# Designing a minibinder against FlgB

The target is the flagellar basal body rod protein FlgB from Planctomycetota.

Target sequence: MGLTSGIFAKGAAPVLERALSFCEQRHRVIAQNIANVETPGYQPSDLDEQEFQQALRAEIEARNSRAVRRFESITGRHLHDSAAGLRVLPMGHRAGILRHSENRVDMESEMTRLAENGLKFRVYSSLVKKHYMQLRDTISERA

Starting binder: MIEAQIEELLRRAERSRSREPLVRFGRAVLRYEDDEDGDDEVTDEEVIFLGIEALSAYADDDELMRALADFMQEFLEEAARRRR

Predicted complex (target, then binder):
């Protein structure tokens, strides 16, 4: 454990990293749904954003009440957060009525989800990158 | 200034369905800026989390998303300066 890992484990960085990871994983799930728009019997899935945000809020609140304010991990029914990173398990989502081929993918809805998630991903990616660059610059100025 | 940016965000949010996520974010930023001692404080990760909630609530509003992103970036720059 180096000094720099302690600095990057504090403050907003772990929160932003989890948000970015969630969006990245969600992007893959939505892309899979779109790729299967004409696949008979396919059931679309999504990631539970509400569970993720509730788990993230709970860890932030727990961290702030501890004497050593270190972000540990988030927990949830579909969440696995470990040293290897955050992994989110997909769940089925409502796609409306069954299609002709028993396919439940609604292309217009999935394209909307993709666009919204993509925008969030770009925002979080930019914030993470800039935040780390600011932290490294601060350390260099003090040294 | 941060107060003017918060007022602009709230003005845009008045045309949306709900202002609550943005109000919570804005209040947290102001409390963080006005912190004179560390006893009852909002932390920078709490502010950023509230920003994340706001981004998710307004993901269909491109202009508001950009304004939120810019504001969150400015907040992170200010938070980094305070740690010096």
């Amino acid at each position: 454990m180096g000094l720099t890992s302690g600095i990057f484990a504090k403050g907003a960085a772990p929160v932003l990293e989890r948000a970015l990871s969630f969006c990245e994983q969600r992007h893959r799930v939505i892309a899979q749904n779109i790729a299967n728009v004409e696949t008979p019997g396919y059931q679309p899935s999504d990631l539970d954003e509400q569970e993720f945000q509730q788990a993230l809020r709970a860890e932030i609140e727990a961290r702030n009440s501890r004497a050593v304010r270190r972000f540990e991990s988030i927990t949830g029914r579909h969440l696995h957060d470990s040293a290897a990173g955050l992994r989110v398990l997909p769940m089925g989502h409502r796609a409306g009525i069954l299609r002709h081929s028993e396919n439940r993918v609604d292309m217009e809805s999935e394209m909307t989800r993709l666009a919204e998630n993509g925008l969030k991903f770009r925002v979080y990616s930019s914030l993470v990158k800039k935040h780390y660059m600011q932290l490294r610059d601060t350390i260099s100025e003090r040294a | 200034m941060i107060e003017a940016q918060i007022e602009e965000l709230l003005r845009r949010a008045e045309r949306s369905r709900s202002r609550e996520p943005l109000v919570r974010f804005g209040r947290a930023v102001l409390r963080y800026e006005d912190d004179e001692d560390g006893d009852d404080e909002v932390t920078d990760e709490e502010v950023i989390f509230l920003g994340i909630e706001a981004l998710s609530a307004y993901a269909d509003d491109d202009e508001l998303m950009r304004a939120l992103a810019d504001f969150m970036q400015e907040f992170l720059e200010e938070a980094a300066r305070r740690r010096r």

All structures and binding outcomes here are computed, and none has been checked by experiment.

## The contact helices and a nearby loop

The first candidate, with isoleucine in place of the binder's Leu76, is predicted to bind less tightly than the starting design. Leucine, on binder helix 4, packs against the target's Leu127 and His131. Isoleucine keeps both and adds Lys130, while binder Arg84 gains a salt bridge to target Glu141. The contacts don't explain the drop, though branching next to the backbone may suit this helical position poorly. Leucine stays.

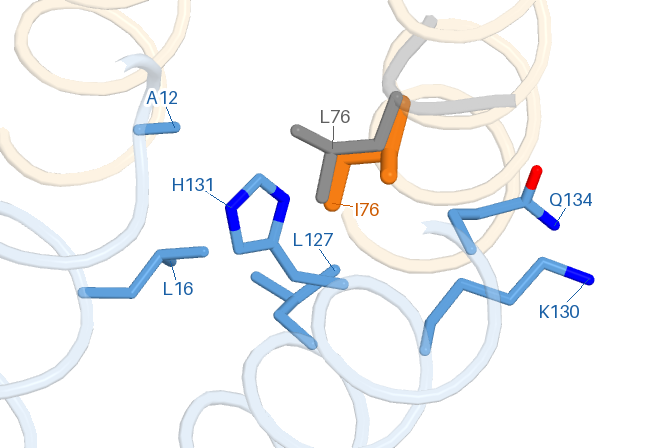
Isoleucine in place of Leu76 near target Leu127, Lys130 and His131, with the old side chain gray, the new one orange and target residues blue. Here and below, any dashes link polar atoms that lie close in one sampled model; the text follows the consensus of the predictions, so the two can differ.

Next, valine in place of Ala13 together with glutamate in place of Asp44 raises predicted binding. Binder position 13, in a loop, makes no steady target contact either way. On helix 3, Asp44 only grazes the target's Gly11 and Ala12, whereas the longer glutamate packs against Ala12 and hydrogen-bonds to its backbone. That extra reach is a plausible cause, but neither substitution is tested alone. Both carry forward.

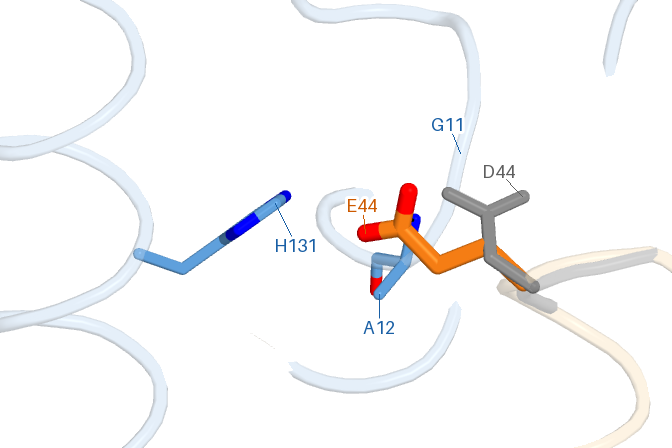
Glutamate in place of Asp44, beside target Gly11, Ala12 and His131.

The candidate with phenylalanine in place of both Ile52 and Leu76 looks like a worse binder in the model than the best design so far. Ile52, on helix 3, rests against the target's Ala19 and Tyr124. Its replacement also reaches target residues including Cys23, Glu49 and Lys120, while the ring at 76 trades His131 for Val123. The pose shifts, and binder Glu45 and Ile48 lose their packing against target Arg63 and Ala12, respectively. The rings may be too bulky for the original fit, and both are dropped.

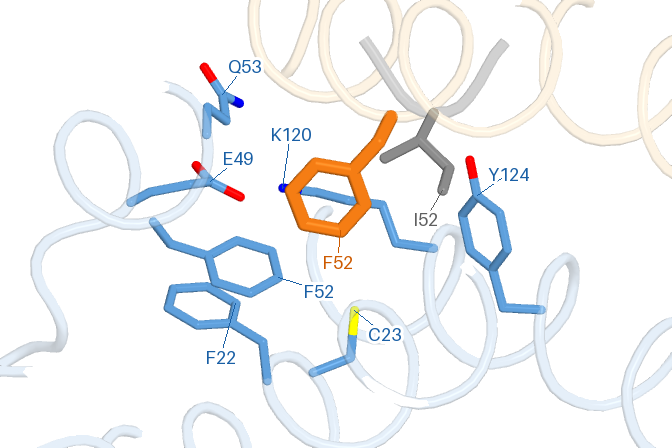
Phenylalanine in place of Ile52, among target Cys23, Glu49, Lys120 and Tyr124.

Where phenylalanine in place of Ile52 is paired with tryptophan in place of Gln73, predicted affinity slips. This time the phenylalanine adds the target's Val15, Leu16 and Leu127 to its original partners. On helix 4, tryptophan keeps glutamine's packing against target Leu127 and Lys130 but loses its hydrogen bond to Ser126. Either substitution could be responsible, and neither is kept.

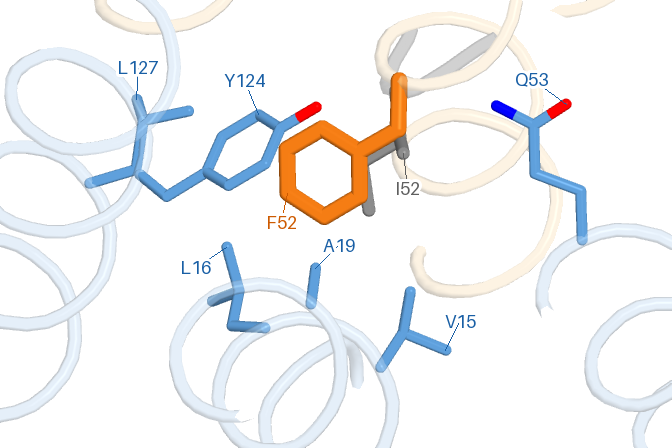
Phenylalanine in place of Ile52, with target Val15, Leu16, Ala19, Tyr124 and Leu127.

## Along helix 3

For alanine in place of Phe49 plus valine in place of Leu55, the model returns essentially unaltered binding. Phe49 lies across the target's Gln53, Leu56, Arg57 and Ile60, while alanine merely brushes Val15 and Ile60. Valine at 55 keeps target Tyr124 and exchanges Val123 for Lys120. Small packing gains by binder Glu44, Glu45 and Glu53 may compensate, or the ring may matter less than its footprint suggests. The best design so far stands.

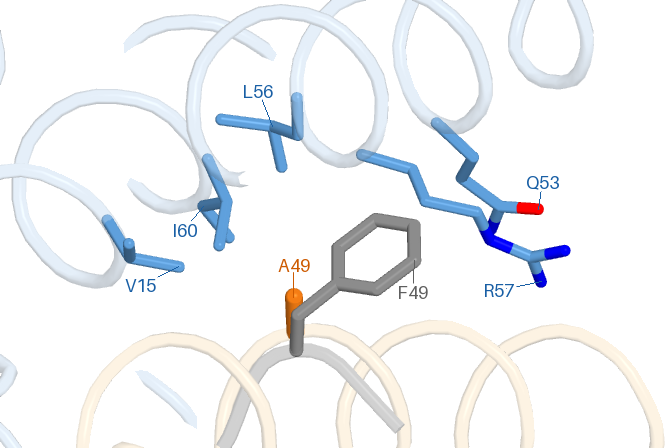
Alanine in place of Phe49, facing target Gln53, Leu56, Arg57 and Ile60.

With glutamate in place of Ser56, the binder's modelled hold loosens. Serine hydrogen-bonds to the target's Glu49 and Gln53. Glutamate instead forms a salt bridge with Lys120 and a hydrogen bond to Tyr124, but brings its negative charge close to Glu49. Binder Ala59 also loses contact with target Glu116. Repulsion and the lost serine bonds probably outweigh the gains, so serine stays.

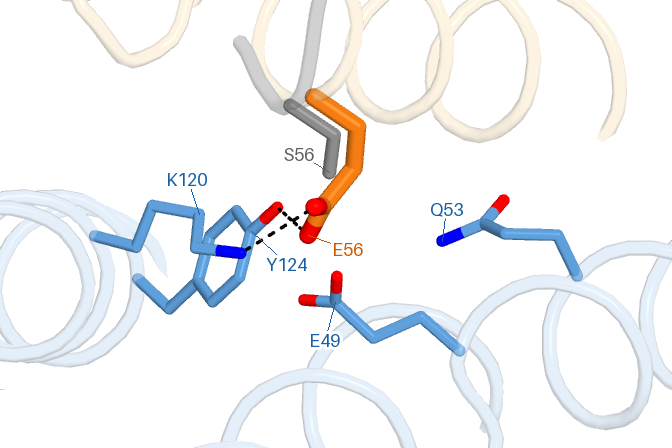
Glutamate in place of Ser56, among target Glu49, Gln53, Lys120 and Tyr124.

## Helix 4 and the loop before it

The candidate with lysine in place of Ala69 is expected to bind more tightly than the best design so far. Both side chains pack against the target's Val123, and elsewhere binder Asp40 gains a salt bridge to target Arg69. Lysine's long hydrocarbon stem may cover the valine better, though the contacts leave the cause unclear. Lys69 carries forward.

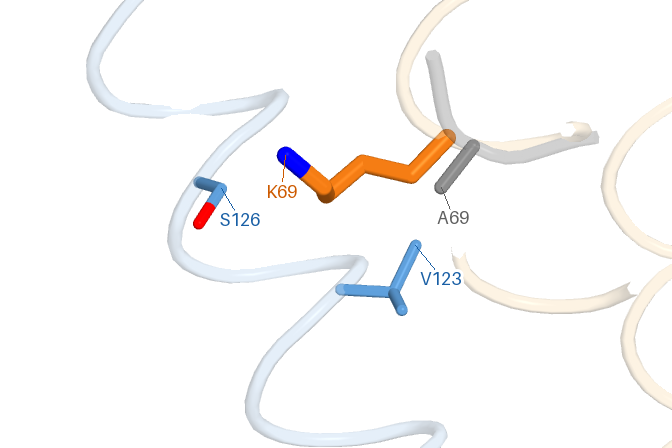
Lysine in place of Ala69, beside target Val123 and Ser126.

Here tyrosine in place of Asp60, combined with lysine in place of Leu76, lowers predicted binding. Asp60 sits in a loop against the target's like-charged Glu116. Tyrosine removes that repulsion but hardly makes contact. Lys76 gives up target His131 for Leu16 and a hydrogen bond to the Leu127 backbone, and binder Glu77 stops packing against target Lys130. A charge among leucines could be costly, but the pair can't be separated. Neither is kept.

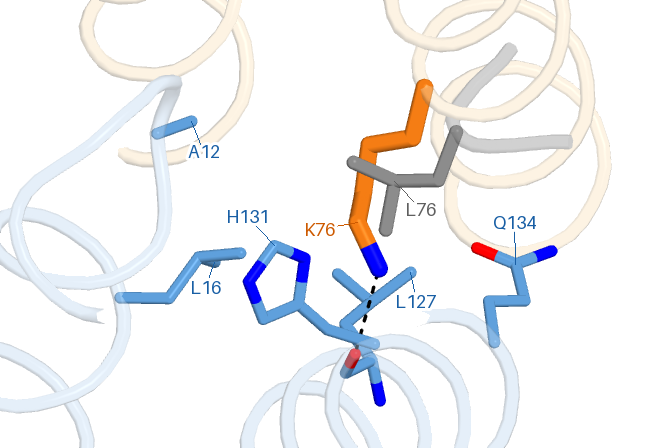
Lysine in place of Leu76, near target Leu16, Leu127 and His131.

## The nonpolar face of both helices

With valine in place of Leu55 on its own, the candidate looks neither better nor worse in the prediction. The shorter side chain again keeps the target's Tyr124 and swaps Val123 for Lys120, so either aliphatic residue seems adequate. Binder Asp40 loses its bridge to target Arg69, hinting that this link is dispensable. Leu55 remains.

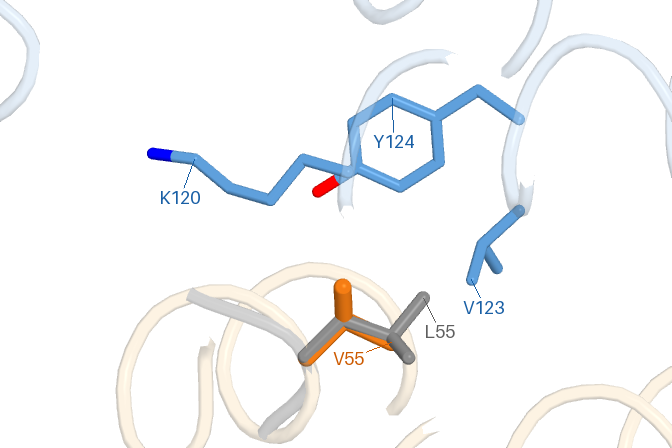
Valine in place of Leu55, with target Lys120, Val123 and Tyr124.

Where threonine in place of Ile48 comes with arginine in place of Met72, predicted affinity falls steeply. Ile48 packs against the target's Ala12 and Leu16, and Met72 against Leu127. The model cannot place the new candidate reliably, so there are no new contacts to compare. Putting polar groups against nonpolar surface is the likely problem, although each one's share is unknown. Both are discarded.

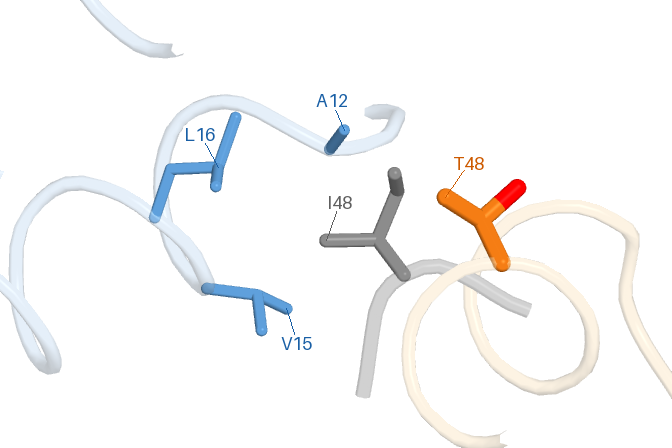
Threonine in place of Ile48, laid onto the earlier design's pose beside target Ala12, Val15 and Leu16.

## Both ends of the helix 4 contact

For leucine in place of Glu77, computed binding is about the same. Glutamate packs against the target's Lys130 and forms a salt bridge with it, while leucine just skims Gln134. The bridge apparently adds little, as is common for charge pairs exposed to water. Glu77 is retained.

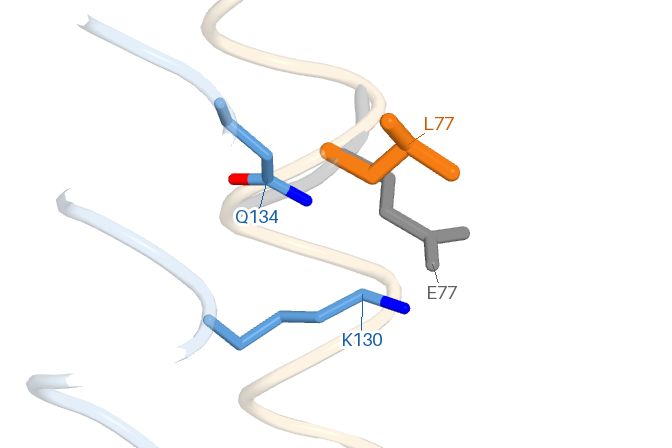
Leucine in place of Glu77, near target Lys130 and Gln134.

With alanine in place of Leu76, the predicted grip loosens sharply. Leucine packs against the target's His131, but alanine makes only faint contact with Gln134. Binder Glu44 also loses its hydrogen bond to the backbone of target Ala12. A methyl group probably leaves a gap that unsettles this end of the interface, so leucine stays.

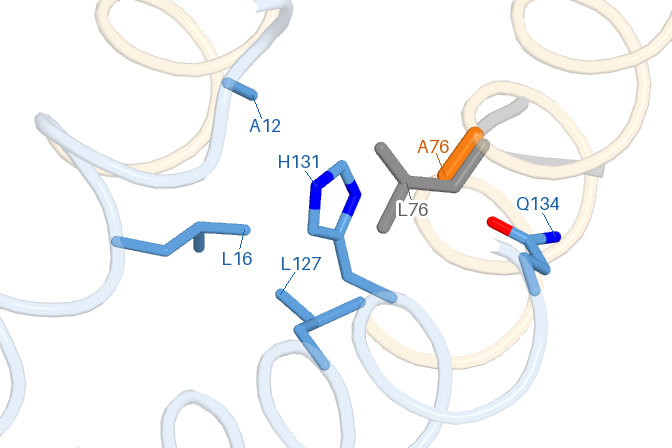
Alanine in place of Leu76, with target Leu127, His131 and Gln134.

The candidate with leucine in place of Met65 is predicted to bind about as tightly as the best design so far. Methionine, early in helix 4, packs against the target's Leu119 and Lys120. Leucine keeps Leu119, which binder Asp62 now also touches, and that nonpolar cover seems sufficient. The binder's Asp40 bridge again disappears without evident cost. Met65 is kept.

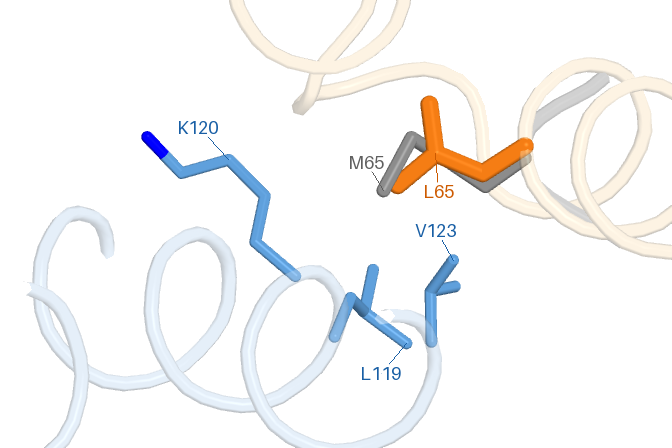
Leucine in place of Met65, beside target Leu119, Lys120 and Val123.

Glutamine in place of Met65 lowers predicted binding severely. Where methionine packs against the target's Leu119 and Lys120, glutamine only grazes them and Val123. It is close to methionine in size, and leucine is tolerated, so its polar amide is the likely cause. Methionine stays.

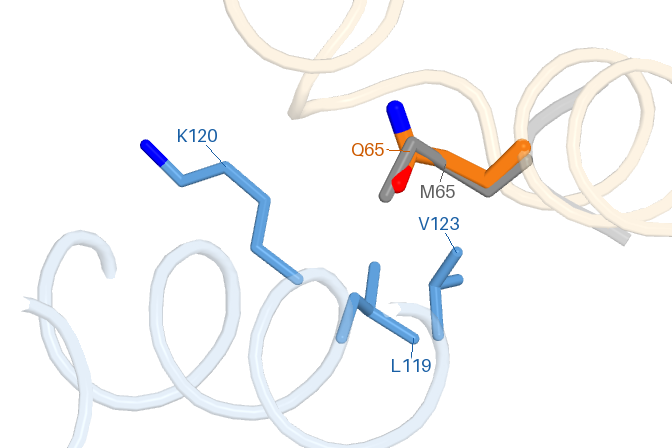
Glutamine in place of Met65, facing target Leu119, Lys120 and Val123.

## Early helix 3 and position 76

The candidate with leucine in place of Phe49 and methionine in place of Leu76 looks on a par with the best design so far in the model. Leu49 loses the target's Gln53 but keeps Leu56, Arg57 and Ile60. Met76 keeps target His131 and adds Leu16, Leu127, Lys130 and a backbone hydrogen bond with Gln134. A flexible nonpolar chain plausibly fills leucine's space, though the two substitutions could offset each other. Neither is adopted.

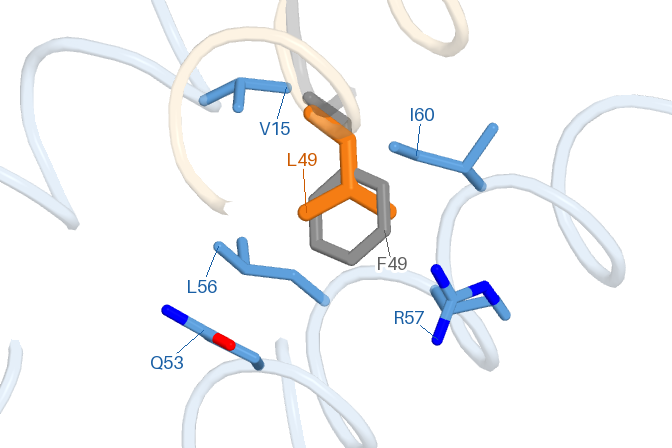
Leucine in place of Phe49, against target Leu56, Arg57 and Ile60.

Where arginine is put in place of Glu44, predicted affinity drops a long way. Glutamate packs against the target's Gly11 and Ala12 and hydrogen-bonds to the Ala12 backbone. With arginine, the model finds no dependable binding arrangement. A larger, positive side chain that cannot accept a hydrogen bond probably fits this spot poorly. Glu44 stays.

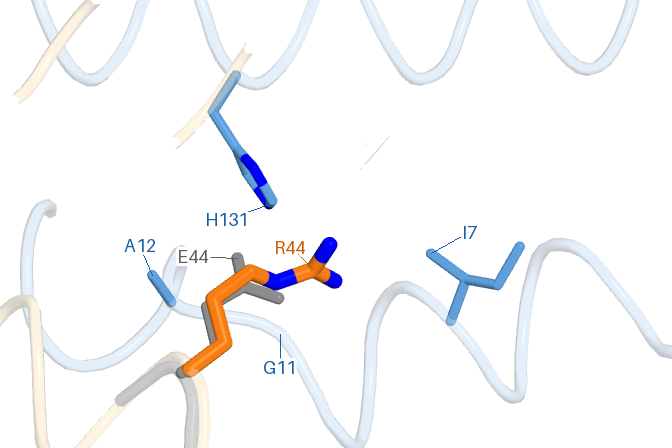
Arginine in place of Glu44, near target Ile7, Gly11, Ala12 and His131.

## What FlgB wants from a binder

The best design overall carries Val13, Glu44 and Lys69. It is predicted to bind far better than the start, with a confidently modelled interface.

Final binder: MIEAQIEELLRRVERSRSREPLVRFGRAVLRYEDDEDGDDEVTEEEVIFLGIEALSAYADDDELMRALKDFMQEFLEEAARRRR

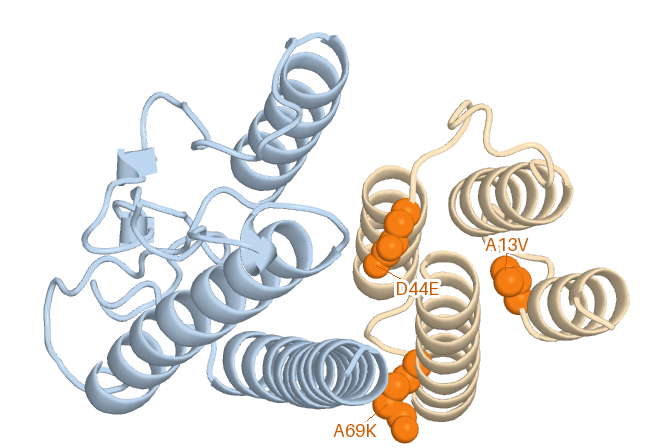
The whole final complex, with the target pale blue, the binder pale orange and side chains that differ from the start as orange spheres.

The predictions favor a nonpolar face across binder helices 3 and 4. The clearest preferences are methionine or leucine at 65, against the target's Leu119, and leucine or possibly methionine at 76, against His131. Ile48, Ile52 and Met72 also look worth keeping, although they were changed only in pairs. Around that face, the predictions favor glutamate at 44 by the target's Ala12 backbone, small neutral serine at 56 by Glu49 and Gln53, and lysine at 69 over Val123. Binder positions 55 and 77, and probably 49, are more forgiving.

The model disfavors glutamine at 65, alanine or isoleucine at 76, glutamate at 56 and arginine at 44. It also disfavors both pairings with phenylalanine at 52, and threonine at 48 combined with arginine at 72. Extra contacts alone are a poor guide here, since several candidates gain them and still lose predicted affinity.